Changing a nanobody's contacts with a ferredoxin domain

A valine on a short helix sat at the centre of this binding site, with more valines beside it and a proline-containing loop just beyond. The target was a 4Fe-4S ferredoxin-type domain-containing protein from Betaproteobacteria, and the binder was a 119-residue nanobody. All structures and outcomes here were computed from predicted interfaces rather than measured.

The target sequence: MTKNTANIANAAACKQAPGVIVPIVNFKRCEGKADCVVVCPENVFEIRRIDAEDYQELGFFNKFKLRVHGMQVAYTPNADACMACGLCVKACPEKAITLARAA

The starting nanobody: QLQLVESGGGLVQPGGSLRLSCEASGSTSGIQNMAWYRQAPGKQRELVAWITIGGSSGYADSVKGRFTISRDNAKNTVYLQMNSLRPEDTAIYYCAAKARVYYKPELHWGKGTPVTVSS

The two are predicted to dock like this:
């Protein structure tokens, strides 16, 4: 029985560094509504026109949907500052955001 | 404690203009982002316009070109200039602010100011 090992494990689980868990935006669902920008305390997100490479990866219906919504999606240029608070996931009206371990 | 008070709403005819104001008071030193949301009868609240502390701003597609958000940091006030108003813009408009507090991540909300666009 190792009391110190249990305490260290609990402390380590609570002290995860920024950028370990980051938001992933699903461009098939994202409509550029920017709720994620407003709620993020670390300024992780930027709403801008989808890059040509990312647009080309989409199927026909998703390309059409994006044209209707002005080609705007959320990017995560400051993902390394993410503290995994989950506000963006909860706030997104299109449920386009999930949290995942960074690569 | 942070308080947000909206003003400037009212009844206006289609094509008209209104200017909404939202004054922040109390614990204002940590405000990062400010935004305008609206909620029409029978619909979910939606983000209309936002402005970050760095001055970046943006708009919902439905209001681009007609609405302008601006911020007066000296007065802790954010404005929404609404031009070319349409009946579809009828809603209660809410001011929202995000403060940089990691363990209190919720948006702060005003009580709302009603806007009615009707002939």

Numbering runs sequentially along each chain, with no antibody scheme. The central valine, target Val38, was surrounded by the binder's Asn33 and Ala35 (CDR1), Leu47 (framework), Trp50 (CDR2) and Leu107 (CDR3). Also from CDR3, Lys98 lay against target Val39 and Pro41, while Arg100 and Tyr102 made polar contacts with target Glu42. Each mutant was built on and compared with the reference, meaning the best design so far.

1. W50I gave a looser predicted binder than the reference. The binder's Trp50 had covered target Ala34, Val38 and Ile47, and with isoleucine there the nanobody could not be placed reliably. Both side chains are hydrophobic, so the broad indole ring probably supplied a reach and shape that isoleucine lacked.

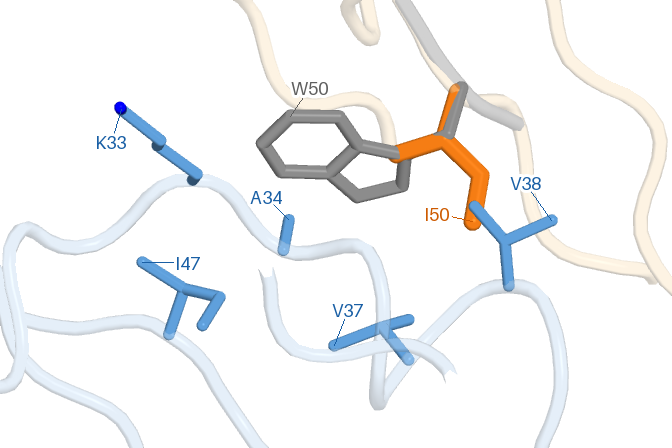
W50I laid onto the earlier pose, with the old side chain gray, the new one orange and target residues, including Ala34, Val38 and Ile47, blue. Only one of the repeated predictions is pictured each time, with dashes for its possible hydrogen bonds; some don't hold up in repeat predictions, and the text doesn't count them.

2. Under N33K/P105W, predicted binding was impaired. Binder Asn33 had hydrogen-bonded to the backbone of target Val37 and Val38, and Pro105 in CDR3 had rested on target Leu87. The mutant had no dependable pose. Lysine may have been too long to keep those bonds, or tryptophan too bulky, but the pair left the cause open.

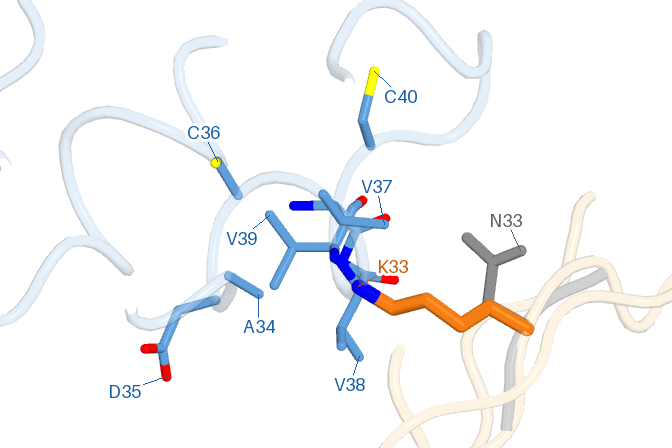
N33K laid onto the earlier pose, beside target Ala34 through Cys40.

3. Predicted affinity fell after W50R/K98P, and the model settled on no clear arrangement. The binder traded the ring over target Ala34 and Val38 for a charge, and the long side chain against target Val39 and Pro41 for a proline, which restricts the backbone. Either change could have been responsible.

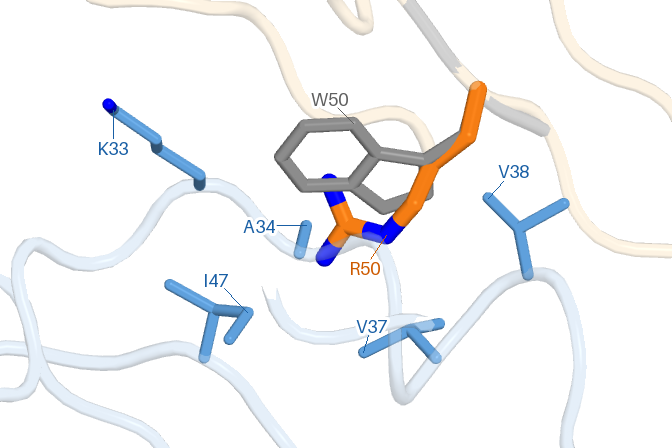
W50R laid onto the earlier pose, near target Ala34, Val38 and Ile47.

4. Carrying T52S, the nanobody was predicted to bind worse than the reference. Thr52 in CDR2 had only grazed target Val37, yet removing its methyl group left the pose uncertain. So faint a contact did not readily explain the loss, and the starting design remained the reference.

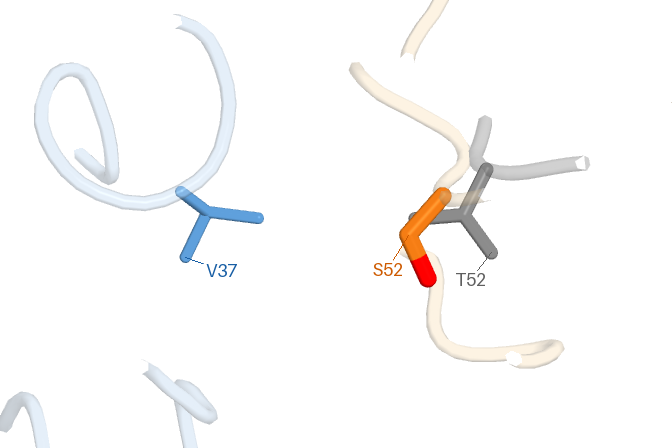
T52S beside target Val37.

5. Q32L made a far tighter predicted binder and became the reference. Gln32 in CDR1 had made no lasting contact, whereas leucine settled against target Pro41. A proline ring offers a nonpolar face, and covering it with a hydrocarbon side chain was the likely benefit. The gain came even though the salt bridge from binder Arg100 to target Glu42 dropped out of this model.

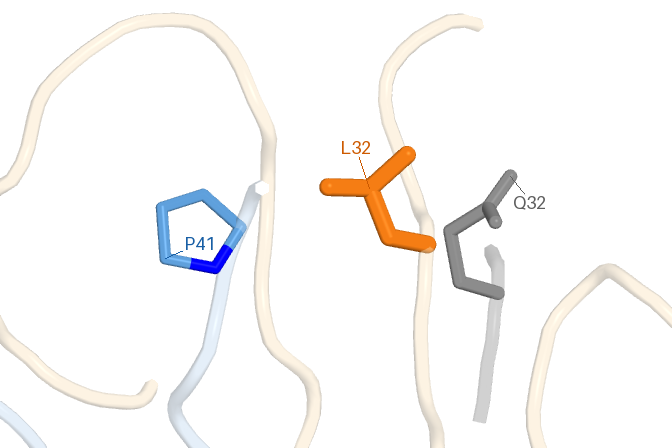
Q32L beside target Pro41.

6. Modelled binding improved under E106D, which was carried forward. Glu106 in CDR3 had touched target Leu87 and Lys90 and formed a salt bridge with the lysine. Aspartate kept the bridge and the Leu87 contact, losing only the packing against Lys90. With no new contact to explain the gain, one possibility is that the shorter acid gave up less freedom on binding.

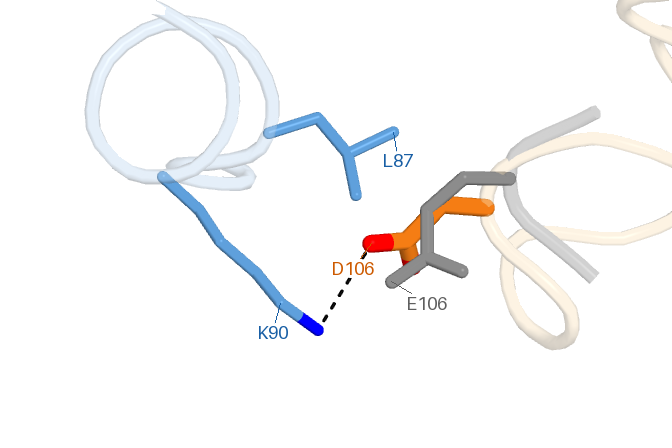
E106D with target Leu87 and Lys90.

7. Computed affinity dropped sharply after R100F/L107F. In the reference, binder Arg100 was again paired with target Glu42, and Leu107 lay on target Val38 and Val39. The mutant yielded no trustworthy pose. Phenylalanine cannot form a salt bridge and needs more room than leucine, so both changes were suspects.

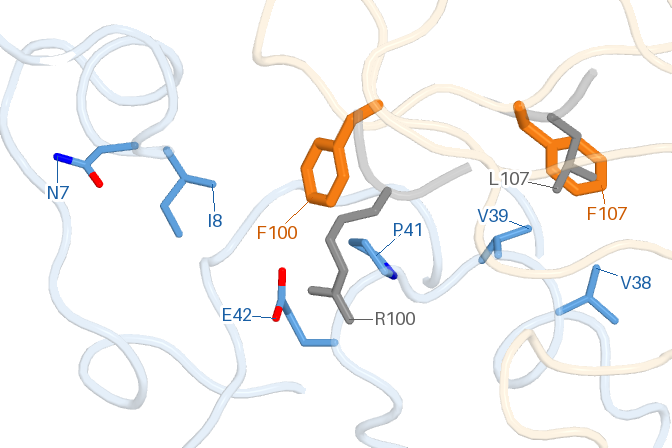
R100F/L107F with target residues including Val38, Val39, Pro41 and Glu42.

8. With Y103R, the nanobody was expected to bind far worse than the reference. Tyr103 in CDR3 had leaned on target Pro41 and Cys85, while arginine found no stable partner. Binder Arg100 gained a hydrogen bond to the Pro41 backbone, which evidently did not compensate. A charged group may have been a poor match for this nonpolar patch.

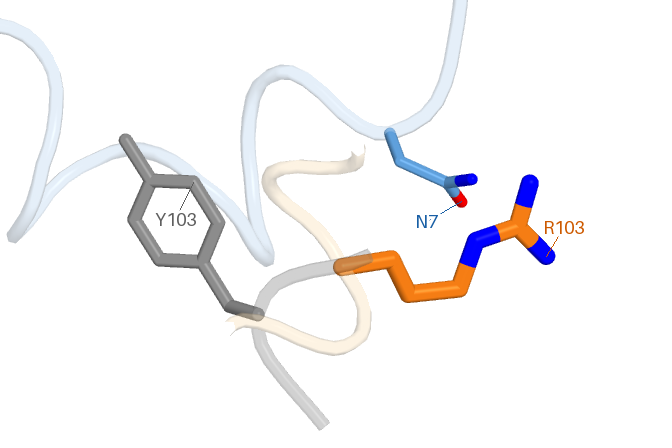
Y103R near target Asn7, with the old binder laid onto the new pose.

9. L107F alone produced a much looser predicted binder, with no well-defined placement. This change was therefore damaging even with binder Arg100 intact. Leucine had fitted against target Val38 and Val39, where a larger, rigid ring probably had too little room.

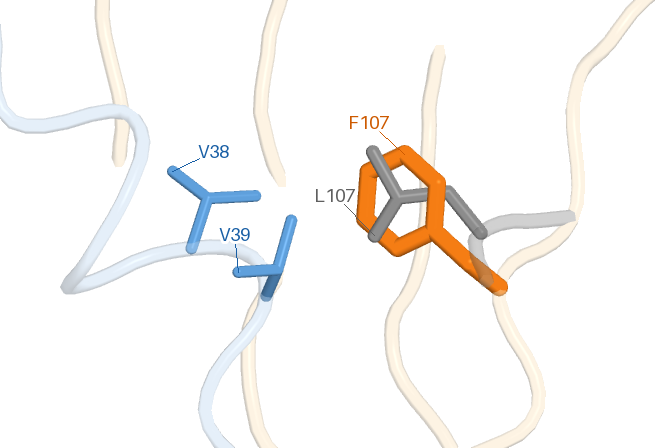
L107F laid onto the earlier pose, against target Val38 and Val39.

10. Predicted binding was severely impaired under K98Y. Binder Lys98 had contacted target Val39 and Pro41 without a salt bridge, presumably using the hydrocarbon part of its side chain. With tyrosine the pose became unreliable, suggesting that a wide ring could not follow the path of a slim, flexible chain.

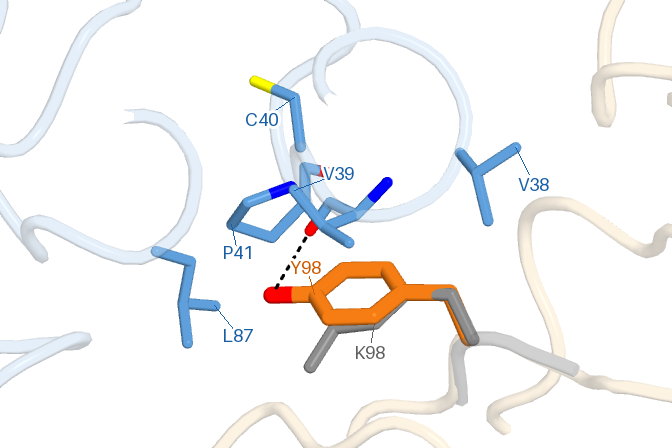
K98Y with target Val38 through Pro41 and Leu87.

11. Predicted affinity was about unchanged after Y102L/Y103A, so the reference stayed. By now binder Tyr102 had no persistent contact, and neither did its replacement. Alanine gave up Tyr103's contacts with target Pro41 and Cys85. Elsewhere, binder Asp106 left target Leu87, and Arg100 gained a hydrogen bond to the Pro41 backbone. Both rings were thus dispensable in this combination, perhaps because gains offset losses.

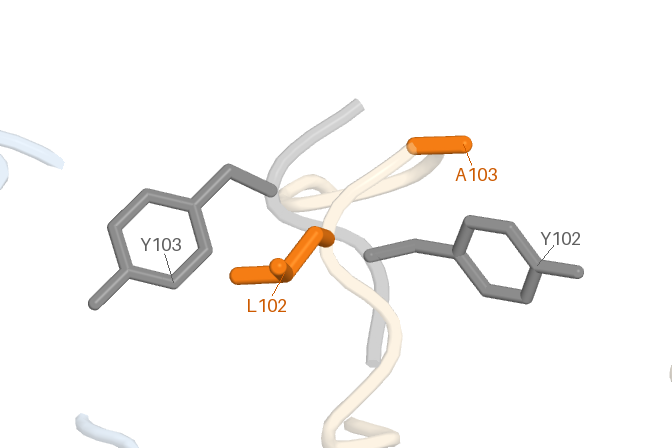
Y102L/Y103A, with the old binder laid onto the new pose and no target residue close enough to draw.

12. Carrying Y103L, the nanobody bound worse than the reference in the model. Leucine did not keep the contacts with target Pro41 and Cys85, and binder Pro105 replaced Asp106 against target Leu87. Losing the ring could not be the whole explanation, since alanine had been tolerated alongside Y102L. The contacts did not resolve that difference.

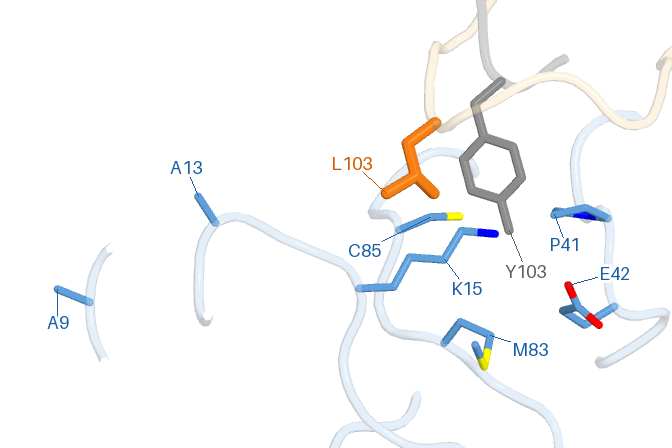
Y103L with target residues including Pro41, Glu42, Met83 and Cys85.

13. A35L gave a far looser predicted binder that could not be positioned with any certainty. The methyl group of binder Ala35 had sat directly against target Val38. Leucine is also nonpolar, but its extra bulk probably took up the space that the valine needed.

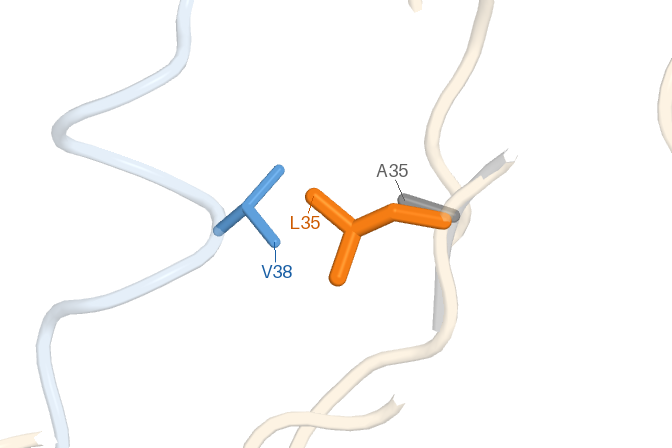
A35L laid onto the earlier pose, facing target Val38.

14. Computed binding improved under S56R/K98M, and both changes entered the reference. Ser56 in CDR2 had lacked a regular partner, while arginine hydrogen-bonded to target Asn43. Binder Met98 kept the contact with target Val39 but not Pro41. The pose also shifted: binder Pro105 met target Pro41, Asp106 lost both target Leu87 and its Lys90 salt bridge, and Leu107 eased off target Val38. Arginine's reach and methionine's slim, uncharged chain were both plausible benefits, but neither was tested alone.

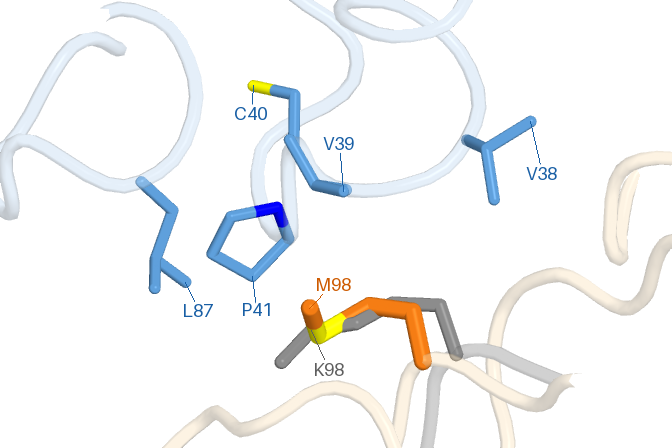
K98M with target Val38 through Pro41 and Leu87.

15. Expected affinity was greatly reduced after N33W, and no convincing pose emerged. In the reference, binder Asn33 touched target Val38 and hydrogen-bonded to the backbone of Val37, Val38 and Cys40. A small amide suits the backbone groups exposed at the end of a helix, and tryptophan probably could neither fit there nor reproduce those bonds.

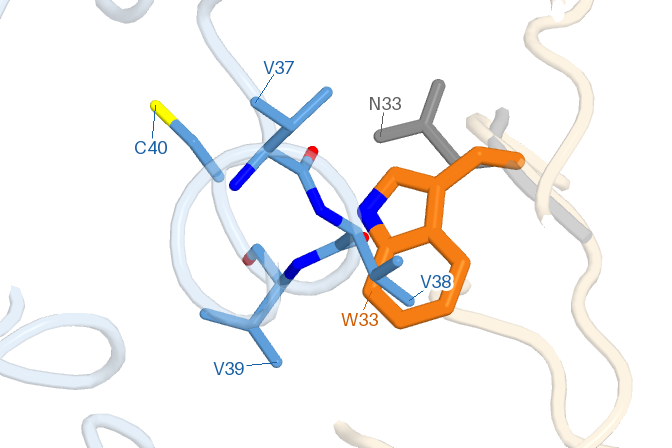
N33W laid onto the earlier pose, beside target Val37 through Cys40.

16. L107V gave about as tight a predicted binder as the reference and was not kept. Since the shift, binder Leu107 had only brushed target Val38 and Val39, while valine made a steady contact with Val39. A smaller aliphatic side chain apparently sufficed in this pose.

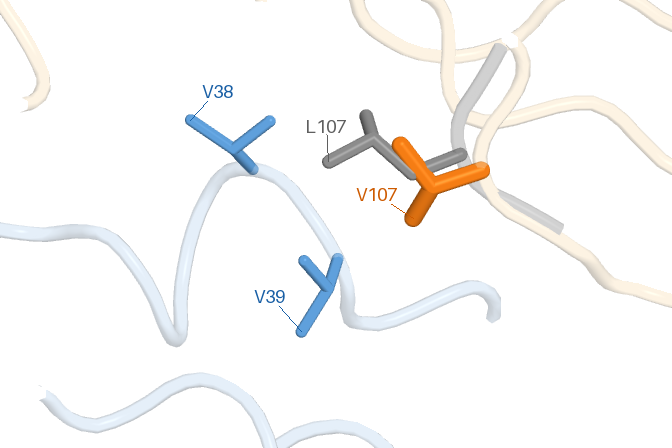
L107V against target Val38 and Val39.

17. Under N33V/R100K, modelled binding was badly impaired and the nanobody's placement was doubtful. Valine is close to asparagine in size, but its side chain cannot hydrogen-bond to the backbone of target Val37, Val38 and Cys40. Lysine kept the charge that binder Arg100 had offered target Glu42, though with different geometry. Chemistry made N33V the likelier cause, but the mutant did not isolate it.

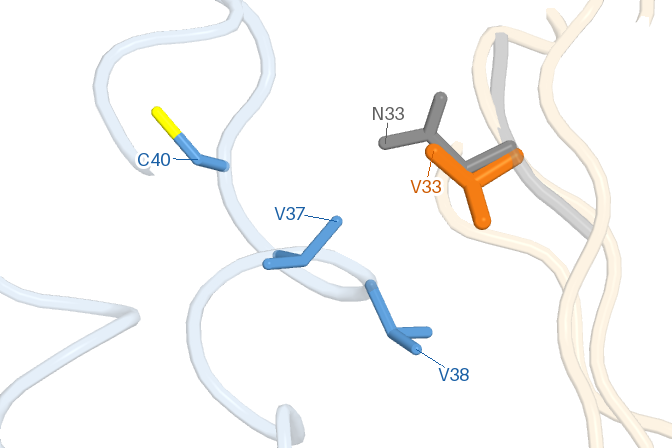
N33V laid onto the earlier pose, near target Val37, Val38 and Cys40.

18. With L107K, the nanobody was predicted to bind far worse than the reference and had no settled pose. Although binder Leu107 made only light contact with target Val38 and Val39, its surroundings still seemed to matter. Lysine probably put a charge where those valines could offer nothing in place of water.

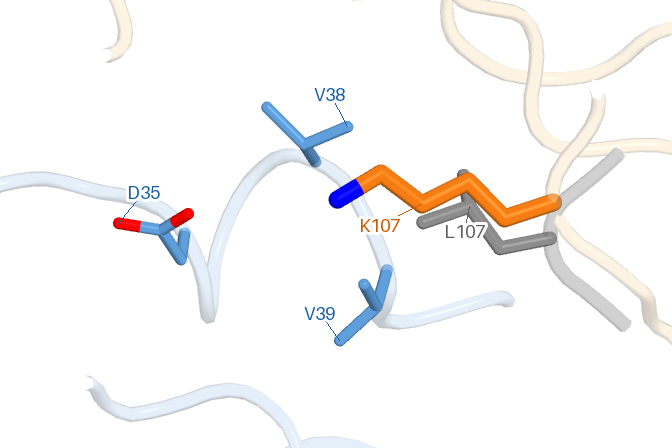
L107K with target Asp35, Val38 and Val39.

The best design overall was mutant 14, carrying Q32L/S56R/K98M/E106D. It was predicted to bind far better than the starting nanobody, and its interface was modelled with confidence.

The final sequence: QLQLVESGGGLVQPGGSLRLSCEASGSTSGILNMAWYRQAPGKQRELVAWITIGGRSGYADSVKGRFTISRDNAKNTVYLQMNSLRPEDTAIYYCAAMARVYYKPDLHWGKGTPVTVSS

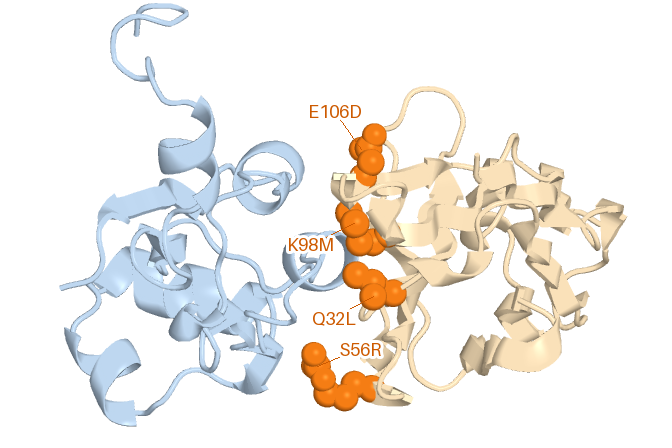
The whole final complex, with the target pale blue, the binder pale orange and the side chains that differ from the start as orange spheres.

The predictions favored a close, nonpolar fit around target Val38 and Val39. On the binder, that meant a small Ala35, a broad aromatic Trp50, a slender chain such as methionine at 98, and leucine or valine at 107. They also favored keeping Asn33, whose amide bonded to the target backbone at the end of the helix. Framework Leu47 lay against the same helix and Tyr37 hydrogen-bonded to target Asp35, though neither was varied.

Along the adjoining loop, the largest predicted gain came from a hydrophobic binder Leu32 against target Pro41. Binder Arg100 paired with target Glu42, and Arg56, which arrived together with Met98, reached target Asn43. Aspartate was preferred to glutamate at binder position 106, although its contacts did not survive the shift in pose.

The changes to avoid, by these predictions, were added bulk at binder positions 33 and 35, an aromatic ring at 98 or 107, a positive charge at 103 or 107, and loss of the ring at 50. Serine at 52 and leucine at 103 were also disfavored, for less clear reasons.